Mutating a nanobody against the UPF0102 protein GP5015_1159

The target was GP5015_1159, a bacterial protein of the UPF0102 family.

Target sequence: MGELKEQLARRYLERQGLQHIDSNYNAPCGEIDLIMNEGNAALVFVEVRHRSQNRYGGAALSVDKRKQQRLQATAQHYLQAHPNRFASCRIDVIAIDGEQIRWIKNALDGF

Its site combined one face of a helix (Q72, A75, Q76, L79), neighboring strands (F45 and S88 to I91), the loop from N84 to A87, and the tail from N106 to F111.

The binder was a nanobody, numbered here sequentially along its chain, as is the target.

Starting design: EVQLVESGGGLVQTGDSLRLSCAASGSIGSNYIGAWFRQAPGKQRELVARVEIDGTTDYADFAKVRFTISRDTAKQTVYLQMSSLRPEDTAVYYCAVKVRVIPYWGQGTQVTVSS

Here is the predicted structure of the unmutated complex.
Amino acid sequence: MGELKEQLARRYLERQGLQHIDSNYNAPCGEIDLIMNEGNAALVFVEVRHRSQNRYGGAALSVDKRKQQRLQATAQHYLQAHPNRFASCRIDVIAIDGEQIRWIKNALDGF
Amino acid sequence: EVQLVESGGGLVQTGDSLRLSCAASGSIGSNYIGAWFRQAPGKQRELVARVEIDGTTDYADFAKVRFTISRDTAKQTVYLQMSSLRPEDTAVYYCAVKVRVIPYWGQGTQVTVSS
């Protein structure tokens, strides 16, 4: 079930022009659902979120502080292990609520 | 550990100019995004201006004409030049930088514009 949601998010992002790099990247500090390339200029780390059918959008799209820290630490681990020349990096959230997909860029830090 | 220190805030009159500075302690390199945010009492924090790694700038609508963001990567410093200040610009101004995926925030500097 979680893998189906990750595949939906991946296909959505590919339709938006992003290129897939990796899925389910694991490090001692955590896991990242998807890693994508945007225009050979940005490395995009993606957290895929699923919500119960009794809740829609809004405040439930936020990621708690502990999860934010784990995502950031895991992304940093990836960057250290995979030297690259991307000009920028970011963490995005894909929120899936039934058939609806929301893409929130820079979801963790507001930049 | 990276720490950001804002300076240059204060009390000024309508029409005055101020230059805010934000210096990073510790090495952050040259590849960072710089930004200024502000928060007025009872309001949510909002982006004022951002400078990307490639030097491209982006401004909130209220800032486009009157404010200029810049940075000196050799000094690891981000600047906000504010001109034609108005009472509605009164807020705590926060410096922020993002190094790779890690954001760092300053503690804020008060800007108060009297009529």

All structures and binding effects below were model predictions, and experiments might show something different. In the starting model, binder I33, A35, R50 and A96 met target F111, while CDR3 residues K98 to P103 reached the tail, strands and helix. Each trial made one mutation in the incumbent, the best design so far, and was compared with it.

Trial 1 made S30T in CDR1, which was computed to be neutral. Neither serine nor threonine held a steady contact with the target, so the extra methyl group had no evident partner. The starting design remained the incumbent.

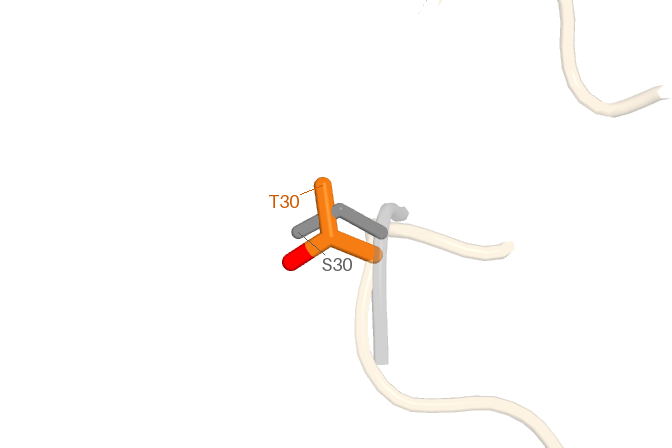
Binder mutation S30T is shown with the old side chain gray and the new one orange; target residues, blue in these close-ups, are too distant to be drawn here. Each close-up shows one of several predicted models, with close polar atoms joined by dashes; some don't hold up in repeat predictions, and the text doesn't count them.

Trial 2 introduced R50V in CDR2, and the calculation strongly disfavored it. The arginine had donated a hydrogen bond to the backbone of target F111. With valine, no reliable binding pose emerged. A short, nonpolar side chain presumably could neither reach that residue nor supply a polar partner for it. R50 was retained.

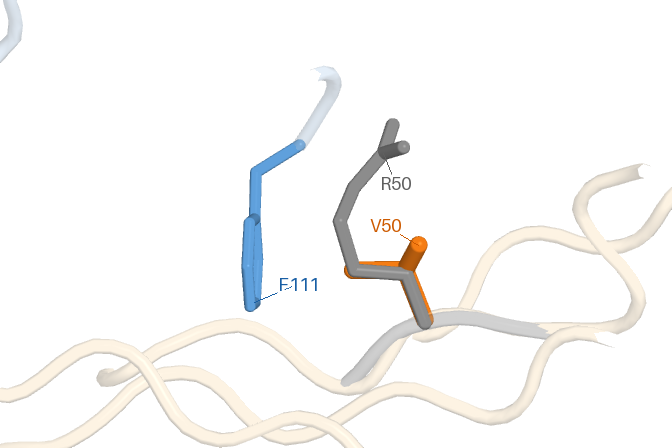
R50V is shown beside target F111, with the variant laid onto the earlier design's pose.

In trial 3, the CDR3 mutation R100N was superior by the score. Arginine had rested against target L79, whereas asparagine touched both L79 and C89. Elsewhere, binder V101 gained contact with target Q76, framework residue F37 met target F111, and binder R50 exchanged its hydrogen bond to F111 for packing against it. The smaller, uncharged side chain may have let CDR3 settle more closely between helix and strand. This variant became the incumbent.

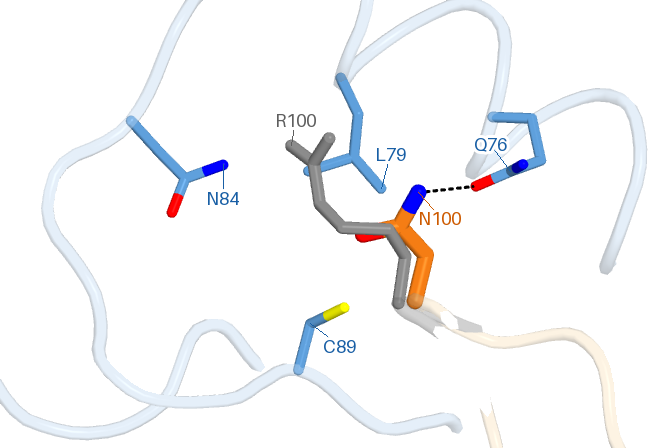
R100N is shown with target Q76, L79, N84 and C89.

Trial 4 tested P103T, also in CDR3, and it was computed to be highly unfavorable. Proline had lain against target D109 and F111, but the threonine variant could not be placed on the target with confidence. Proline both restricts the backbone and offers a compact nonpolar ring, and either property could have been missed. The mutation was discarded.

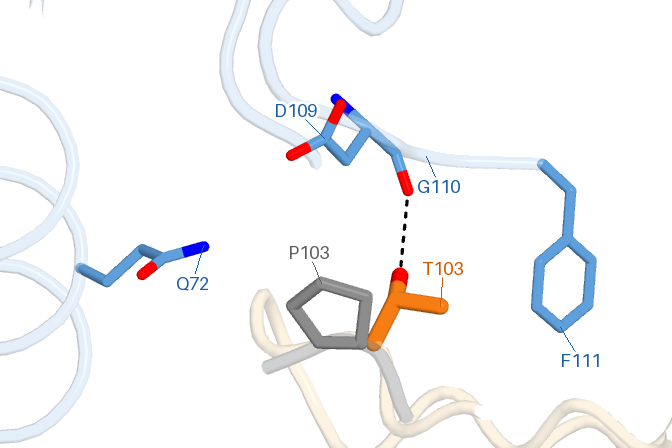
P103T is shown with target Q72, D109, G110 and F111.

K98S, the CDR3 mutation of trial 5, was far inferior by the score. The lysine had formed a salt bridge with target D109, hydrogen-bonded to N106, and packed against D109 and F111. The serine variant had no dependable pose. Serine lacks both the positive charge and the long hydrocarbon stem, which suggested that the target's tail needed at least one of them. Lysine stayed.

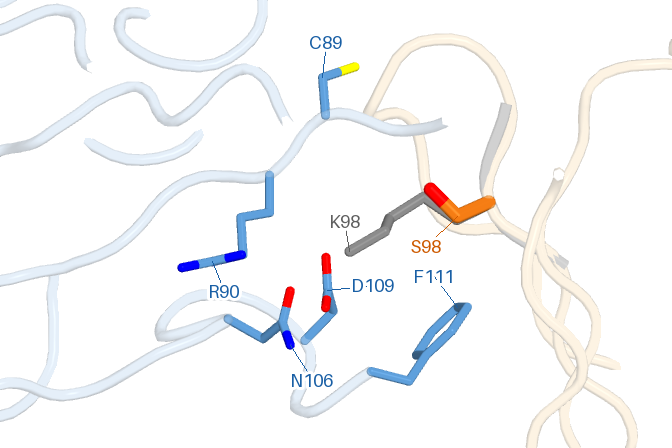
K98S, laid onto the earlier design's pose, is shown with target C89, R90, N106, D109 and F111.

Trial 6 placed K98Y at the same position and was heavily disfavored by the calculation. Again, an uncertain pose replaced the lysine's contacts with target N106, D109 and F111. Tyrosine offers bulk and a hydrogen-bonding hydroxyl, but it is uncharged and its ring is rigid, so size and polarity apparently did not suffice. The incumbent was unchanged.

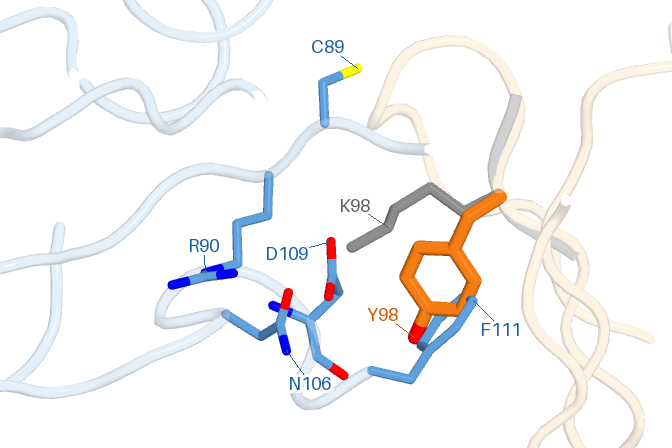
K98Y, laid onto the earlier design's pose, is shown with target C89, R90, N106, D109 and F111.

Trial 7 made P103I, which was computed to be very unfavorable. Where proline had packed against target D109 and F111, isoleucine left the model without a trustworthy binding arrangement. Since this hydrophobic replacement fared as poorly as threonine, proline's shape or backbone constraint probably mattered beyond its nonpolar character. P103 was kept.

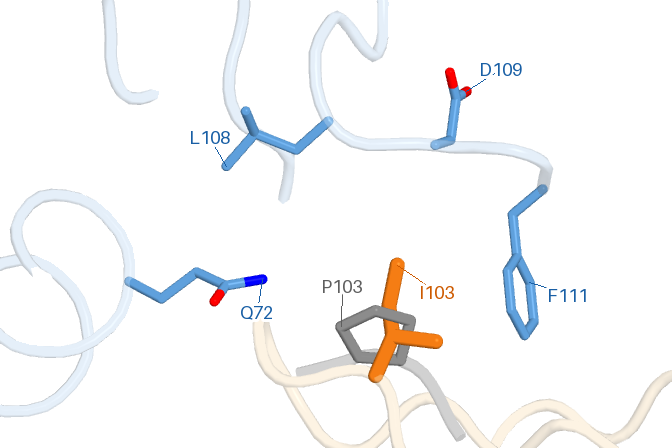
P103I is shown with target Q72, L108, D109 and F111.

In trial 8, the calculation favored N31R in CDR1. Asparagine had made no persistent contact, while arginine formed hydrogen bonds to the backbone of target N84 and F86. Its length and several donor groups suit exposed backbone carbonyls, and likely gave the binder a new hold on this loop. Binder K98 also gained a hydrogen bond to the backbone of target F111, although binder I53 lost contact with target S88. The new incumbent carried N31R and R100N.

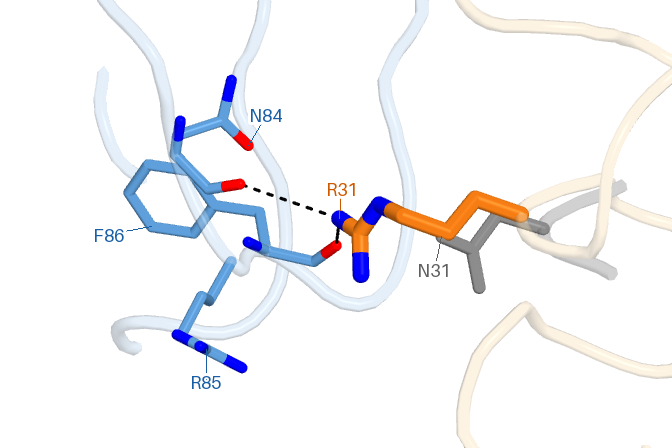
N31R is shown with target N84, R85 and F86.

Trial 9 tried K98I and was inferior by the score, by a wide margin. In the incumbent, lysine packed against target D109 and F111, paired with the charge of D109, and bonded to the F111 backbone. The isoleucine variant yielded no convincing pose. Hydrocarbon alone seemed unable to substitute, and the three uncharged replacements together pointed to a need for positive charge. The mutation was rejected.

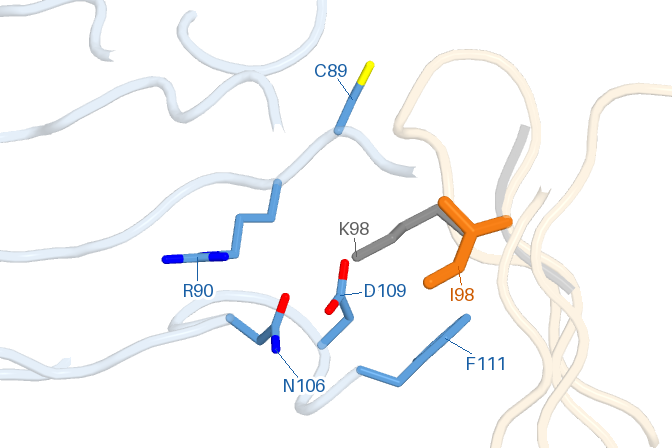
K98I, laid onto the earlier design's pose, is shown with target C89, R90, N106, D109 and F111.

For trial 10, the mutation was V97T in CDR3, and the calculation showed no real preference. Both residues only grazed target F111. Threonine resembles valine in size and branching, and its hydroxyl made no evident difference at so marginal a contact. The incumbent kept valine.

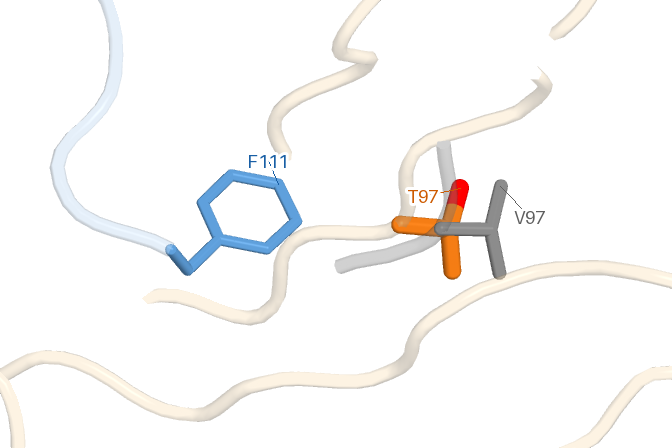
V97T is shown beside target F111.

Trial 11 introduced N100L, which was computed to be strongly unfavorable. In the incumbent, asparagine now hydrogen-bonded to target Q76 and packed against Q76 and L79. Leucine kept that packing and added C89, but could not make the hydrogen bond. Around target F111, binder F37 lost contact, K98 lost its backbone hydrogen bond, and R50 reverted from packing to hydrogen bonding. Given that asparagine had also outperformed arginine, the position appeared to suit a compact, neutral, polar side chain. N100 remained.

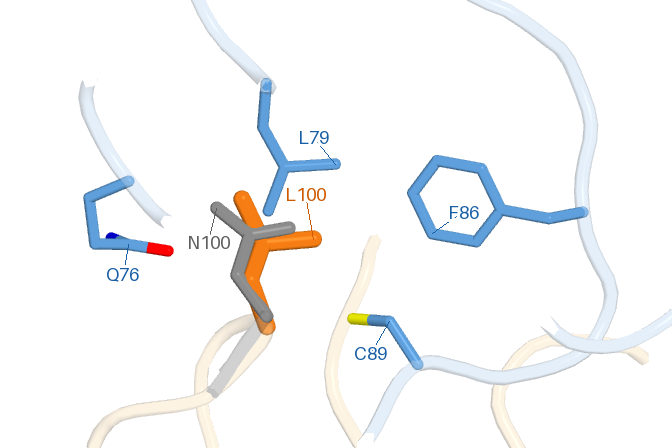
N100L is shown with target Q76, L79, F86 and C89.

Trial 12 made K98R, and the calculation disfavored it. Arginine kept the contacts with target F111, added hydrogen bonds to N106 and the C89 backbone, and packed against R90, but gave up both the packing and the salt bridge with D109. Binder I53 shifted from target A87 to S88, and binder N100 replaced V101 against target C89. Keeping the charge may explain why a pose survived, although the bulkier group seemed to fit less well beside the positively charged R90. Lysine was retained.

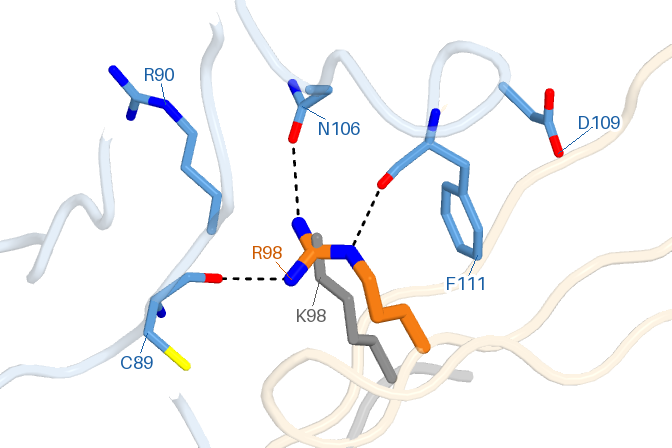
K98R is shown with target C89, R90, N106, D109 and F111.

P103Y, in trial 13, was much inferior by the score. Tyrosine still touched target F111 but lost proline's contact with D109. Binder K98 lost its packing and salt bridge with D109 too, and binder I53 left target A87. New hydrogen bonds, from binder K98 to the target C89 backbone and from the binder V101 backbone to target Q72, did not compensate. One reading was that proline shaped CDR3 so that the lysine could meet D109. The incumbent stood.

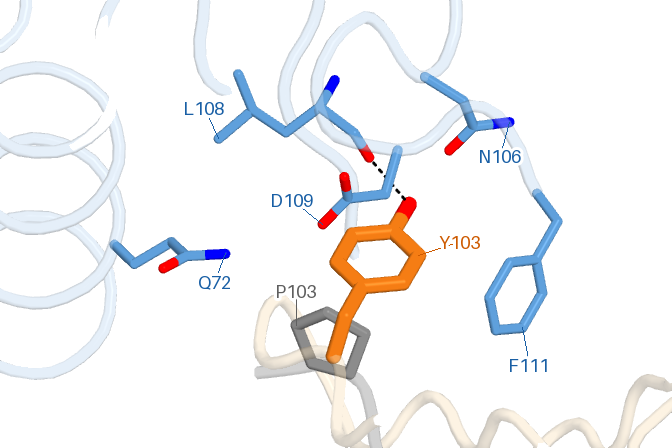
P103Y is shown with target Q72, N106, L108, D109 and F111.

Trial 14 tested E52L in CDR2, and it was computed to be favorable. Glutamate and leucine alike only brushed target A87 and S88, so direct contacts did not explain the gain. Binder R50 switched from packing against target F111 to bonding with its backbone, and binder K98 gained a hydrogen bond to the target C89 backbone. Removing a nearby negative charge may have freed these basic side chains to engage the target. E52L joined N31R and R100N in the incumbent.

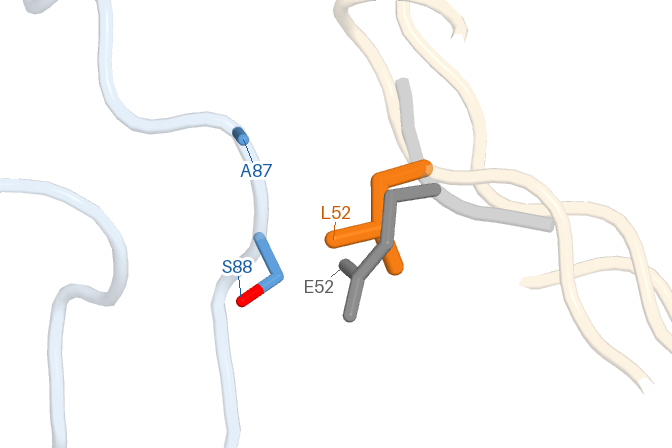
E52L is shown with target A87 and S88.

Trial 15 repeated K98R in this new background, where it was inferior by the score. This time arginine preserved the salt bridge with target D109, along with the C89 hydrogen bond and F111 packing. It again bonded to N106 and traded packing on D109 for R90. Binder R31 moved a hydrogen bond from the backbone of target N84 to that of A87. Binder I53 lost a backbone hydrogen bond with target A87 and replaced binder I33 against S88. A lost salt bridge therefore could not explain both arginine results, and a poorer fit was the likelier common cause. K98 stayed.

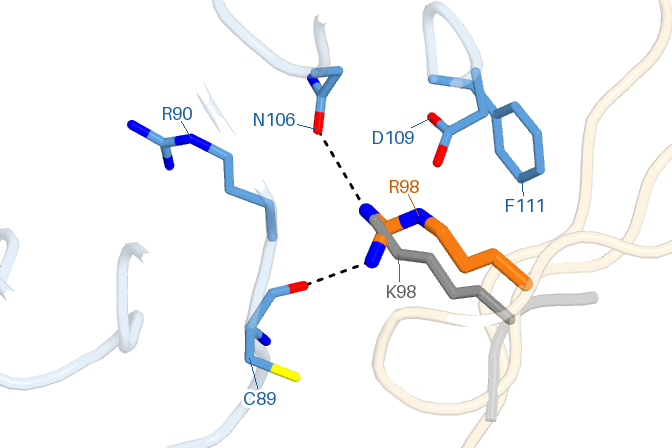
K98R is shown in the E52L background with target C89, R90, N106, D109 and F111.

In trial 16, D54E in CDR2 was disfavored by the calculation. Aspartate had packed against target A87, whereas glutamate scarcely reached it. With the charge unchanged, the extra methylene group probably carried the side chain away from a snug contact. The mutation was not kept.

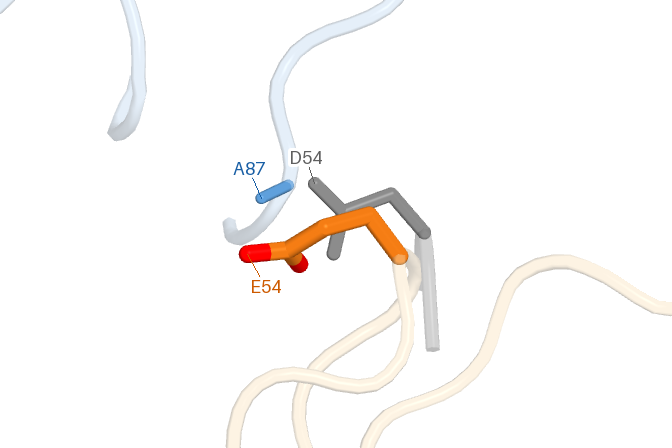
D54E is shown beside target A87.

Trial 17 made I33V in CDR1, leaving the score essentially level. Valine packed against target S88 and F111, just as isoleucine had. Binder I53 gained contact with target F86 and the binder V101 backbone bonded to target Q72, while binder R31 lost its bond to target N84. Either branched hydrophobic residue seemed adequate, and the incumbent kept isoleucine.

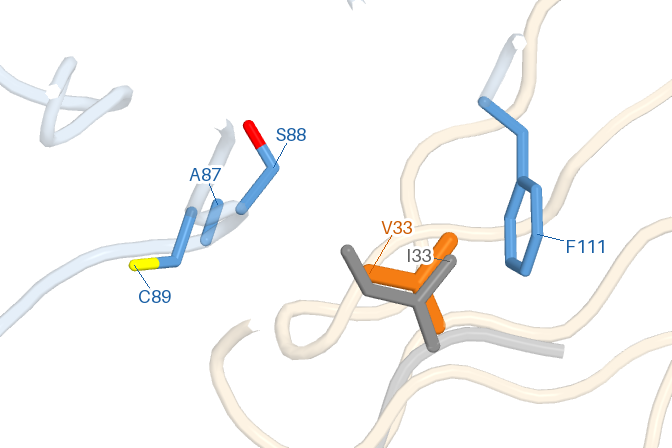
I33V is shown with target A87, S88, C89 and F111.

Trial 18 introduced V101F in CDR3, which the calculation sharply disfavored. Valine had nestled among target F45, Q72, A75, Q76, C89 and I91. Phenylalanine lost Q76 but added L79 and R90, and the binder backbone at positions 101 and 100 bonded to target Q72 and Q76, respectively. However, binder N100 lost contact with target L79, and binder R31 lost its bonds to both N84 and F86. The ring was probably too large for the pocket and displaced the binder, weakening its hold elsewhere in the model. Valine was retained.

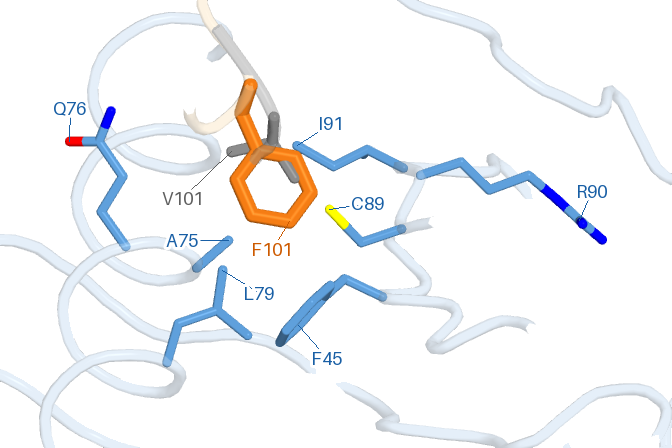
V101F is shown with target F45, A75, Q76, L79, C89, R90 and I91.

The best design overall carried N31R, E52L and R100N. It was far superior to the starting design by the score, and its interface was predicted with confidence.

Final design: EVQLVESGGGLVQTGDSLRLSCAASGSIGSRYIGAWFRQAPGKQRELVARVLIDGTTDYADFAKVRFTISRDTAKQTVYLQMSSLRPEDTAVYYCAVKVNVIPYWGQGTQVTVSS

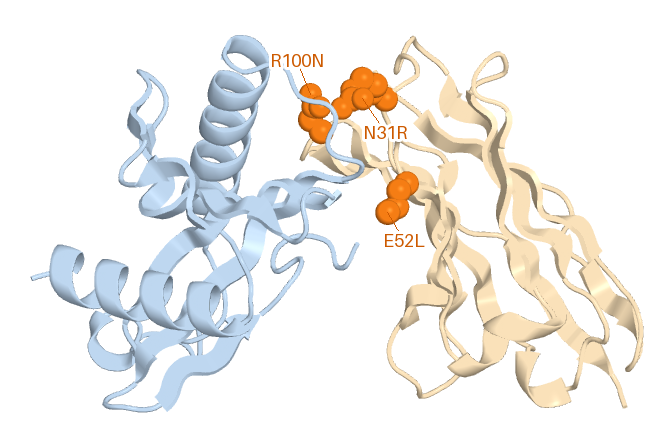
The whole final complex is shown with the target pale blue, the binder pale orange, and the side chains that differ from the start as orange spheres.

The predictions favored a binder that surrounded the target's terminal F111, here with I33, A35, F37, A96, K98, P103 and W105, and with the long polar side chain of R50 reaching its backbone. Beside target D109, they favored lysine at binder position 98 and proline at 103. Between the target's helix and strands, they preferred a compact hydrophobic residue at 101, next to a small neutral amide at 100 that could bond to target Q76. Along the target loop from N84 to A87, they favored arginine at 31 as a donor to the backbone, leucine over glutamate at 52, and the shorter acid at 54.

Conservative changes at binder positions 30, 33 and 97 made little predicted difference. The changes to avoid, by the calculation, were replacing K98 or P103, shortening R50 to valine, lengthening D54, putting leucine at 100, and forcing an aromatic ring into position 101. On this target, added contacts were no guarantee of better predicted binding when they came at the expense of those already made.